The site on the chaperone-modulator protein CbpM poses a mixed chemical problem. Aliphatic and aromatic side chains lie among acidic and basic ones, on a surface built from helix, loop and β-strand. A nanobody must cover the nonpolar groups without leaving nearby charges or backbone amides short of partners.

Target sequence: MLTVEDSGVLYTLREVCERGGCHAELVIKMVSYGIVEPAPGAGGEEGQQWAFDLPSLLRIQKAIRLQRDLNINLPGLAMSLDLLDEMDTMRREISCLRQRLAQFSSGAGEE

Starting nanobody: DVQLQASGGGSVQAGGSLRLSCVASQNIPSNTVLGWYRQVPGSQRERVALIMKGGTLYAGSVEGRFTISRDNAKNSIYLQMNNLKPEDSAVYYCRALNGRDYWGQGTQVTVSS

Co-folded model of the target and the binder:
Amino acid sequence: MLTVEDSGVLYTLREVCERGGCHAELVIKMVSYGIVEPAPGAGGEEGQQWAFDLPSLLRIQKAIRLQRDLNINLPGLAMSLDLLDEMDTMRREISCLRQRLAQFSSGAGEE
Amino acid sequence: DVQLQASGGGSVQAGGSLRLSCVASQNIPSNTVLGWYRQVPGSQRERVALIMKGGTLYAGSVEGRFTISRDNAKNSIYLQMNNLKPEDSAVYYCRALNGRDYWGQGTQVTVSS
């Protein structure tokens, strides 16, 4: 029985291509540009094939949609994804700071 | 620029073995996608095997028969080809991909039945 939280799920390059609707060469180029990396430890010491975890699959799907929507080349796609990652990090930091500020304001208002 | 020089091709009988070598002109970063492709005249170049930091990828038609390996000290990659079949006959090209796309000049492999 497959659980919703199967933390060990890995996808082969073929499976990634099937789920992403793309050719293997595109995924290989994405790897070469650092857009996605094979899962940590998936390559092992000397014989394991490339594998991709769920976050990597989702990132590949996002990259394909973004490339299609913006009609940009791979260097531009890699840069765009890096910038979006930085924006997500900044959004999380802002959310964290706002929560801490609310805690200070709430604490001050309690007497 | 990186220059790649492939060698080790030749003629063998079916069932035989060959080892291809590809030497790079300068050090190749560990995160570079390296590999071997092959092409029969009139056809598109097809992927045979790739290697990148910690992982390999093989075409289904060669899995279990071919082994790609890397020697960082010699700036080289290798393709050990065992149990060769006539359909493996092709020009084999090495490739290095790290944002820029580099190809070797190719080495001919001919497998006779």

Numbering is sequential along each chain and follows no antibody scheme. All structures and binding effects here are computed, and none is measured.

At the start, the binder's CDR2 runs along the target's Gln48 and Trp50, while Val33 of CDR1 rests on the target's Ser32 and Trp50. CDR3 meets the target helix bearing Glu25, Lys29 and Tyr33. Each trial is compared with the baseline, the best design so far.

## Trial 1: positions 58 and 97

With Y58F and L97Y, predicted affinity decreases sharply. In the baseline, binder Tyr58 only grazes the target's Gln49, while Leu97 lies against its Lys29 and Ser32. The variant has no reliable pose. A ring may fit poorly against the helix, but the lost hydroxyl at 58 could also contribute.

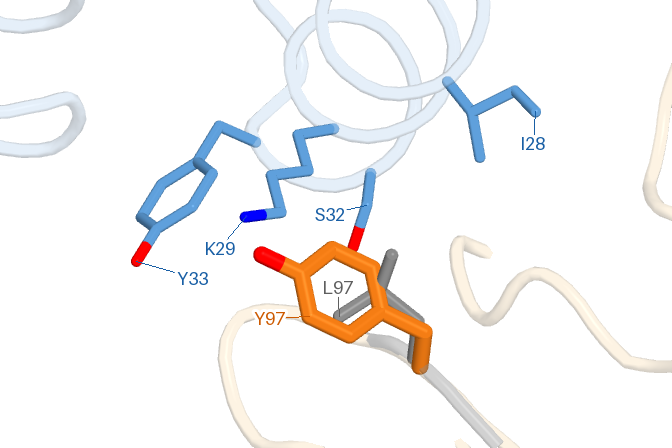
L97Y beside target Ile28, Lys29, Ser32 and Tyr33, with the old side chain gray, the new one orange and target residues blue. Dashes in these pictures mark polar contacts in a single prediction; the discussion ignores those that don't recur across predictions.

## Trial 2: positions 57 and 97

L57V with L97F is predicted to be strongly deleterious. Valine shortens a CDR2 side chain that touches the target's Leu13 and Trp50, and phenylalanine again puts a ring at 97. The complex cannot be modelled with confidence, and the two effects cannot be separated.

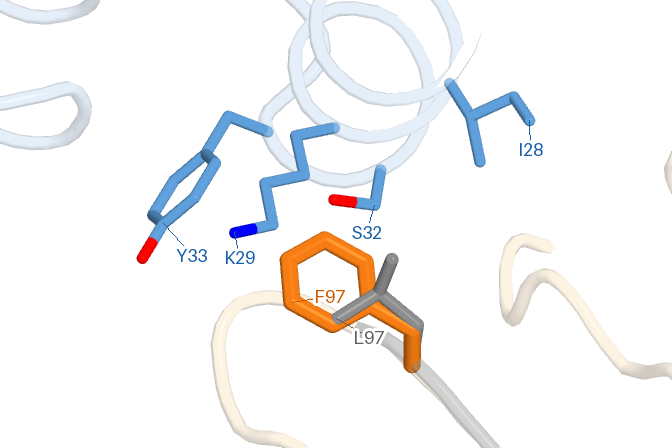
L97F, overlaid on the baseline pose, near target Ile28, Lys29, Ser32 and Tyr33.

## Trial 3: positions 33 and 95

V33M and R95Y bring a large decrease in predicted affinity. Methionine may crowd the space binder Val33 fills beside the target's Ser32 and Trp50. Tyrosine cannot reproduce the salt bridge from binder Arg95 to target Glu25. Without a credible pose, either explanation remains possible.

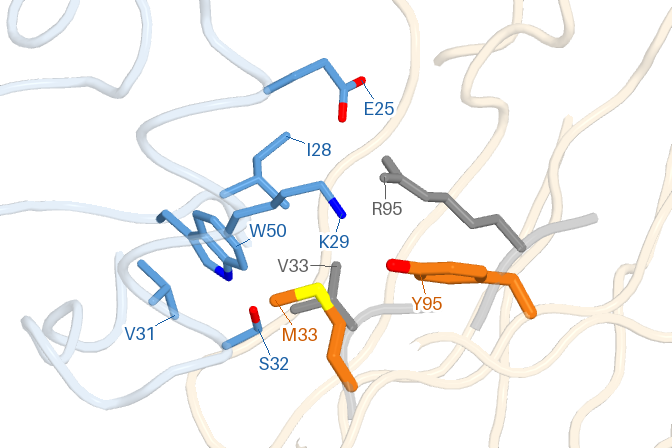
V33M and R95Y among target Glu25, Lys29, Ser32 and Trp50.

## Trial 4: position 95

R95N alone is predicted to be strongly deleterious, and the pose becomes uncertain. Asparagine is short and neutral, so it gives up the salt bridge to target Glu25. That attraction apparently outweighs any repulsion between arginine and the target's nearby Lys29.

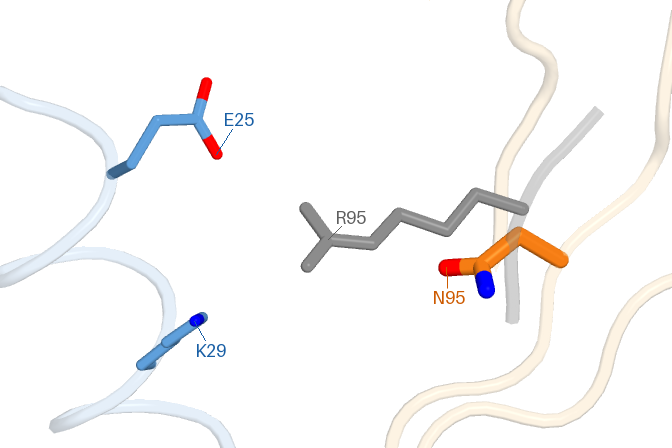
R95N with target Glu25 and Lys29.

## Trial 5: positions 54 and 55

Predicted affinity decreases steeply with G54N and G55R. These CDR2 glycines only brush the target, the first at Gly44 and Gln48, the second at Gln48 and Trp50. No dependable pose emerges. Loop strain or an ill-placed charge could be responsible, but the contacts do not say.

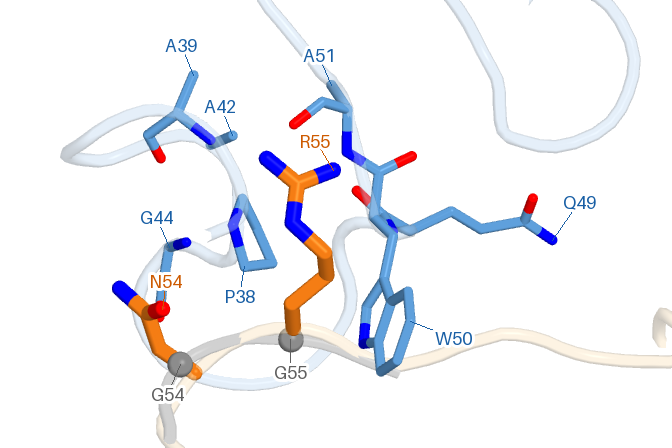
G54N and G55R, overlaid on the baseline pose, near target Pro38, Ala39, Gly44 and Trp50.

## Trial 6: position 97

L97K is predicted to be highly deleterious, leaving no trustworthy pose. The binder's leucine offers a nonpolar surface to the target's Lys29 and Ser32. Lysine probably fills that space less well, and it would bring another positive charge toward Lys29.

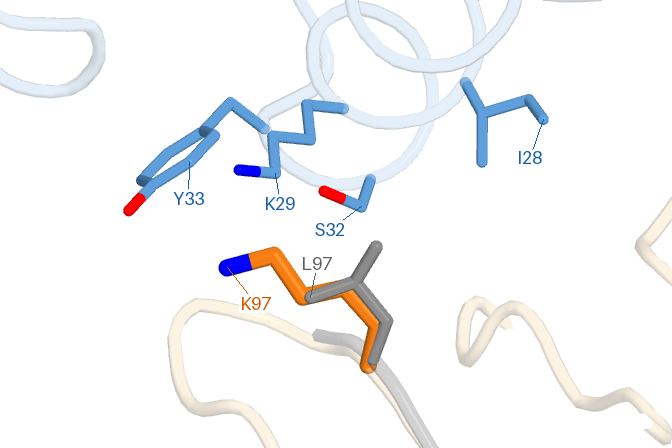
L97K, overlaid on the baseline pose, near target Ile28, Lys29, Ser32 and Tyr33.

## Trial 7: position 56

With T56L, predicted affinity increases. Binder Thr56 pairs its backbone with that of target Gln48 and Trp50. Leucine keeps this pairing and adds packing against the target's Gly47, so the gain plausibly comes from extra buried surface. The variant becomes the baseline.

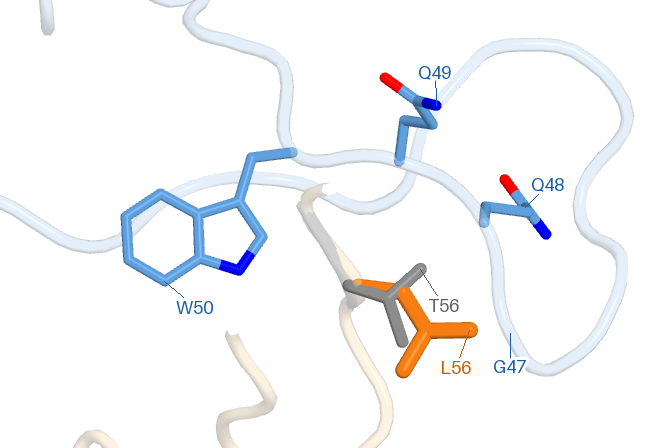
T56L alongside target Gly47, Gln48, Gln49 and Trp50.

## Trial 8: positions 56 and 57

L56F with L57T is predicted to be beneficial. Binder Phe56 keeps the backbone bond to target Trp50, though the Gly47 and Gln48 contacts drop out. Thr57 still touches Trp50 but, unlike leucine, misses target Leu13. In the binder's framework, Tyr37 gains a hydrogen bond to target Glu25, and Arg47 leaves target Ile28.

These exchanges hint at a small repositioning, without clearly explaining the gain. Both replacements enter the baseline.

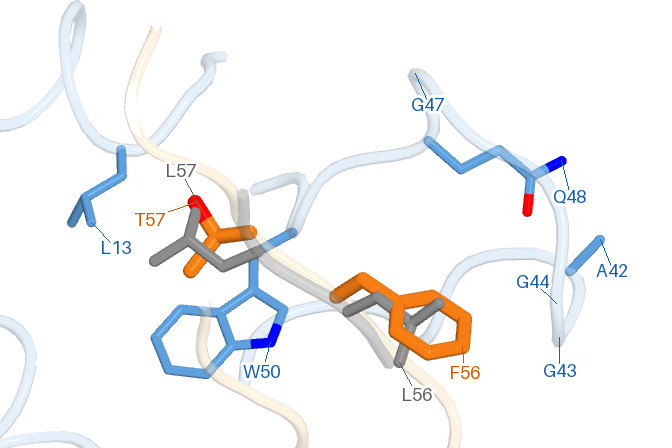
L56F and L57T near target Leu13, Gly47, Gln48 and Trp50.

## Trial 9: positions 58 and 99

Y58L and G99Q decrease predicted affinity. Binder position 58 has no persistent target contact before or after. In CDR3, Gln99 leans on target Tyr33, where the backbone of Gly99 forms a hydrogen bond. That exchange could be costly, or Tyr58 could matter indirectly by supporting CDR2.

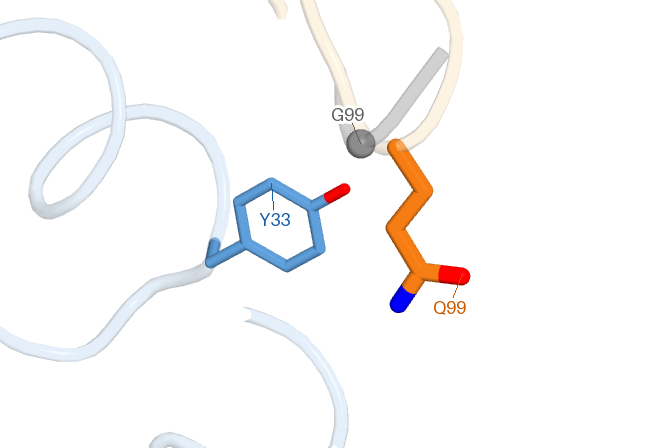
G99Q next to target Tyr33.

## Trial 10: positions 95 and 97

R95S with L97V is predicted to be severely deleterious, and the binder cannot be placed reliably. Serine forfeits the salt bridge to target Glu25, a likely cause given R95N. Valine may also fall short of the target's Ile28, Lys29 and Ser32, which Leu97 covers in this baseline.

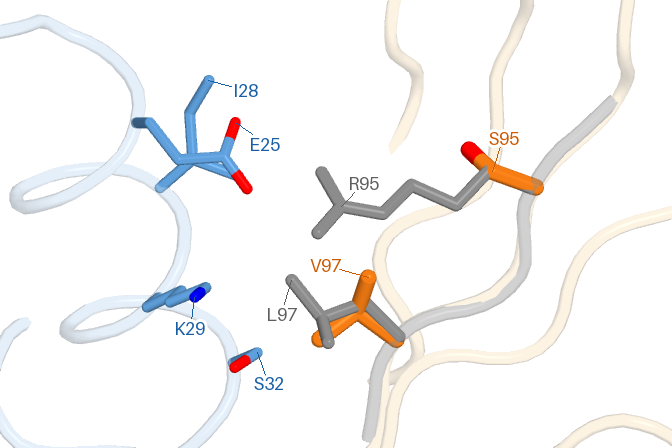
R95S and L97V, overlaid on the baseline pose, near target Glu25, Ile28, Lys29 and Ser32.

## Trial 11: positions 52 and 55

Predicted affinity increases with M52F and G55L. Binder Phe52 retains methionine's contacts with target Val31 and Pro38 and extends to Glu37 and Trp50. Leu55 preserves glycine's backbone bond to Trp50 while covering the target's Pro38, Ala39, Pro40 and Gln48. Binder Val33 also reaches target Val31.

Nonpolar side chains seem well matched to this proline-rich patch, although neither replacement is tested alone. Both are carried forward.

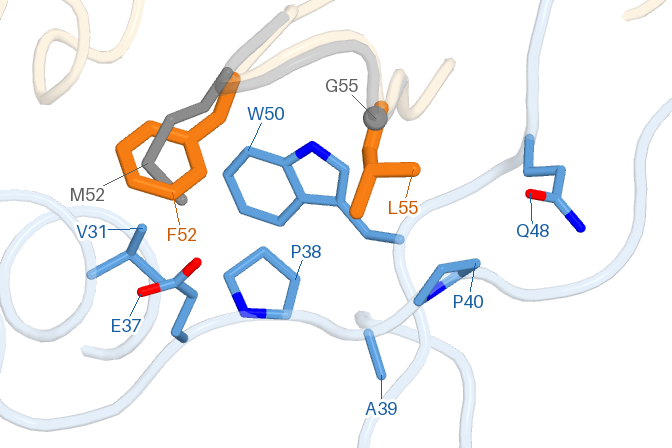
G55L and M52F against target Val31, Pro38, Ala39, Pro40 and Trp50.

## Trial 12: positions 52 and 56

F52H with F56N is predicted to be deleterious. Binder His52 keeps most of phenylalanine's packing and hydrogen-bonds to target Glu37. In this baseline, Phe56 lies along the target's Gly47, Gln48 and Gln49. Asn56 trades that packing for a hydrogen bond to the target's Glu46 backbone, keeping the strand pairing. Binder Tyr37 loses its bond to target Glu25.

The new polar contacts may not repay the cost of shedding water and losing nonpolar surface.

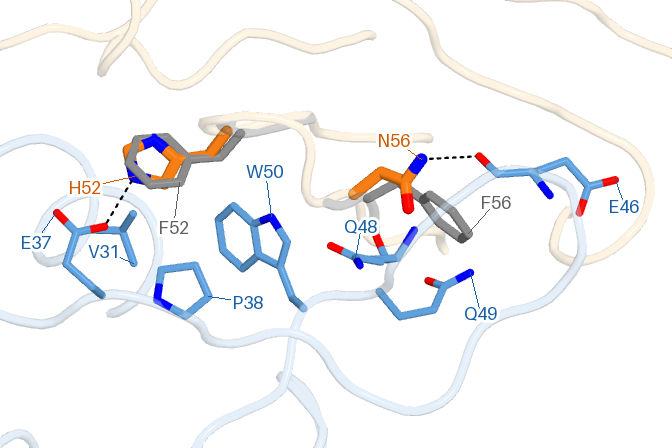
F56N and F52H near target Val31, Glu37, Glu46, Gln48 and Trp50.

## Trial 13: positions 52 and 98

F52N and N98I produce a steep decrease in predicted affinity, with no convincing pose. Binder Asn98 scarcely reaches target Ser32, whereas Phe52 covers target Val31, Glu37, Pro38 and Trp50. Losing the ring is the likelier cause, but isoleucine could also disturb CDR3.

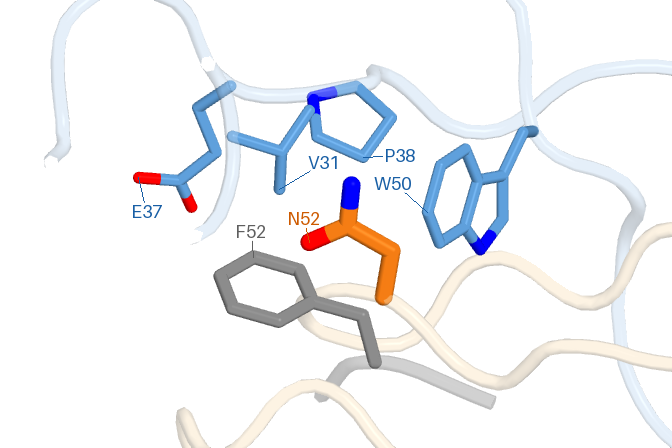
F52N, overlaid on the baseline pose, near target Val31, Glu37, Pro38 and Trp50.

## Trial 14: position 53

K53I is predicted to be strongly deleterious. Binder Lys53 forms a salt bridge with target Glu37, which isoleucine merely skims. As the sole replacement, it points to a need for charge pairing at the rim of the nonpolar patch.

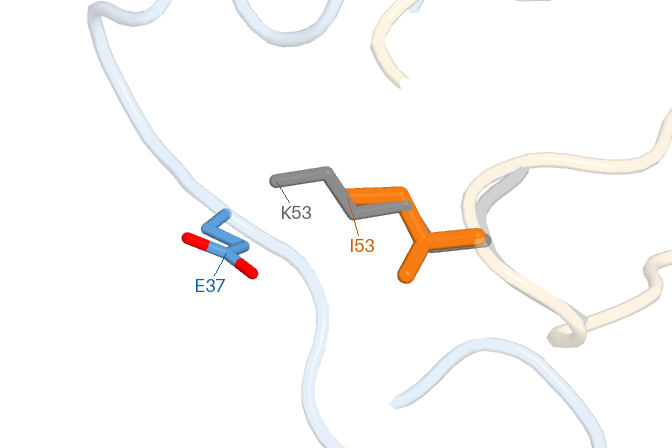
K53I beside target Glu37.

## Trial 15: position 99

G99R is predicted to be neutral, and the baseline stands. Arginine exchanges glycine's backbone hydrogen bond with target Tyr33 for packing on the same residue. Elsewhere, binder Thr67 picks up a contact with target Glu46. Gains and losses appear to balance.

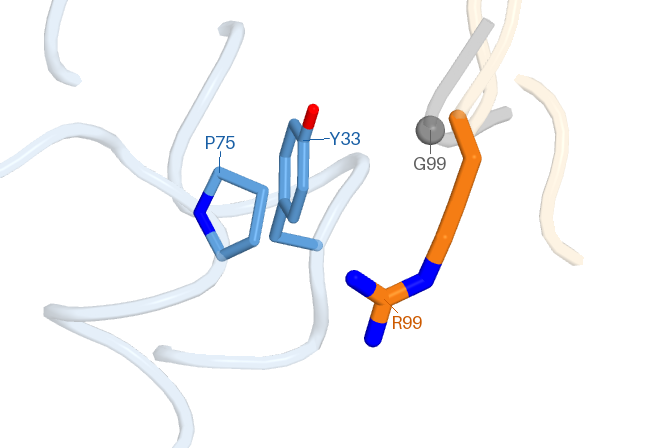
G99R with target Tyr33 and Pro75.

## Trial 16: position 99

G99L leaves predicted affinity essentially unchanged, and the baseline keeps glycine. Leucine also rests on target Tyr33 in place of the hydrogen bond. Since charged and nonpolar side chains are both tolerated, Y58L becomes the stronger suspect in trial 9, though glutamine is never tested alone.

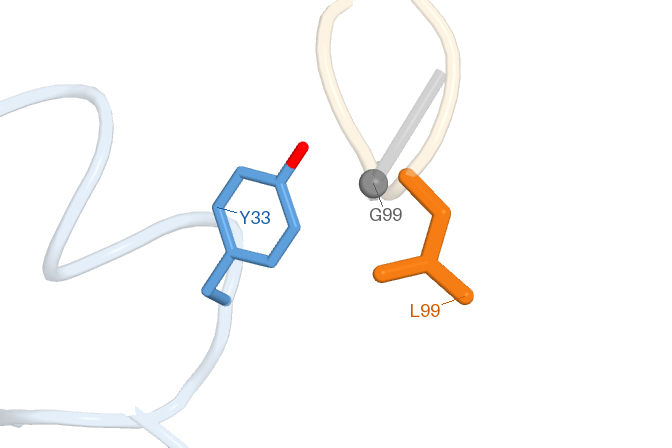
G99L next to target Tyr33.

## The resulting design

The best design is that of trial 11, carrying M52F, G55L, T56F and L57T, all in CDR2. Its interface is modelled with confidence, and its predicted affinity is far above that of the start.

Final nanobody: DVQLQASGGGSVQAGGSLRLSCVASQNIPSNTVLGWYRQVPGSQRERVALIFKGLFTYAGSVEGRFTISRDNAKNSIYLQMNNLKPEDSAVYYCRALNGRDYWGQGTQVTVSS

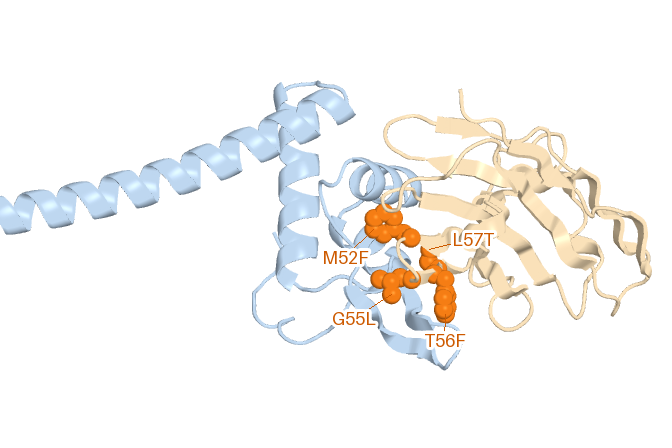
The whole final complex, with the target pale blue, the binder pale orange and side chains that differ from the start as orange spheres.

## What the predictions favor

The predictions favor a CDR2 that pairs its backbone with the target's Gln48 and Trp50 and covers the surrounding surface with sizeable nonpolar side chains. In the binder, that means phenylalanine at 52, leucine at 55, and leucine or phenylalanine at 56, with threonine accepted at 57. Much of this evidence comes from paired replacements. The binder's Val33 and Leu50 complete the packing on target Trp50.

Two positive binder residues appear essential to predicted binding: Lys53 opposite target Glu37, and Arg95 opposite target Glu25. Leucine is preferred at 97, against the helix, while 99 is permissive.

The predictions argue against neutralizing either salt bridge, placing lysine at 97, or trading the rings at 52 and 56 for polar groups. Rings or valine at 97, the G54N and G55R combination, and loss of Tyr58 also warrant caution, though their individual costs remain unresolved.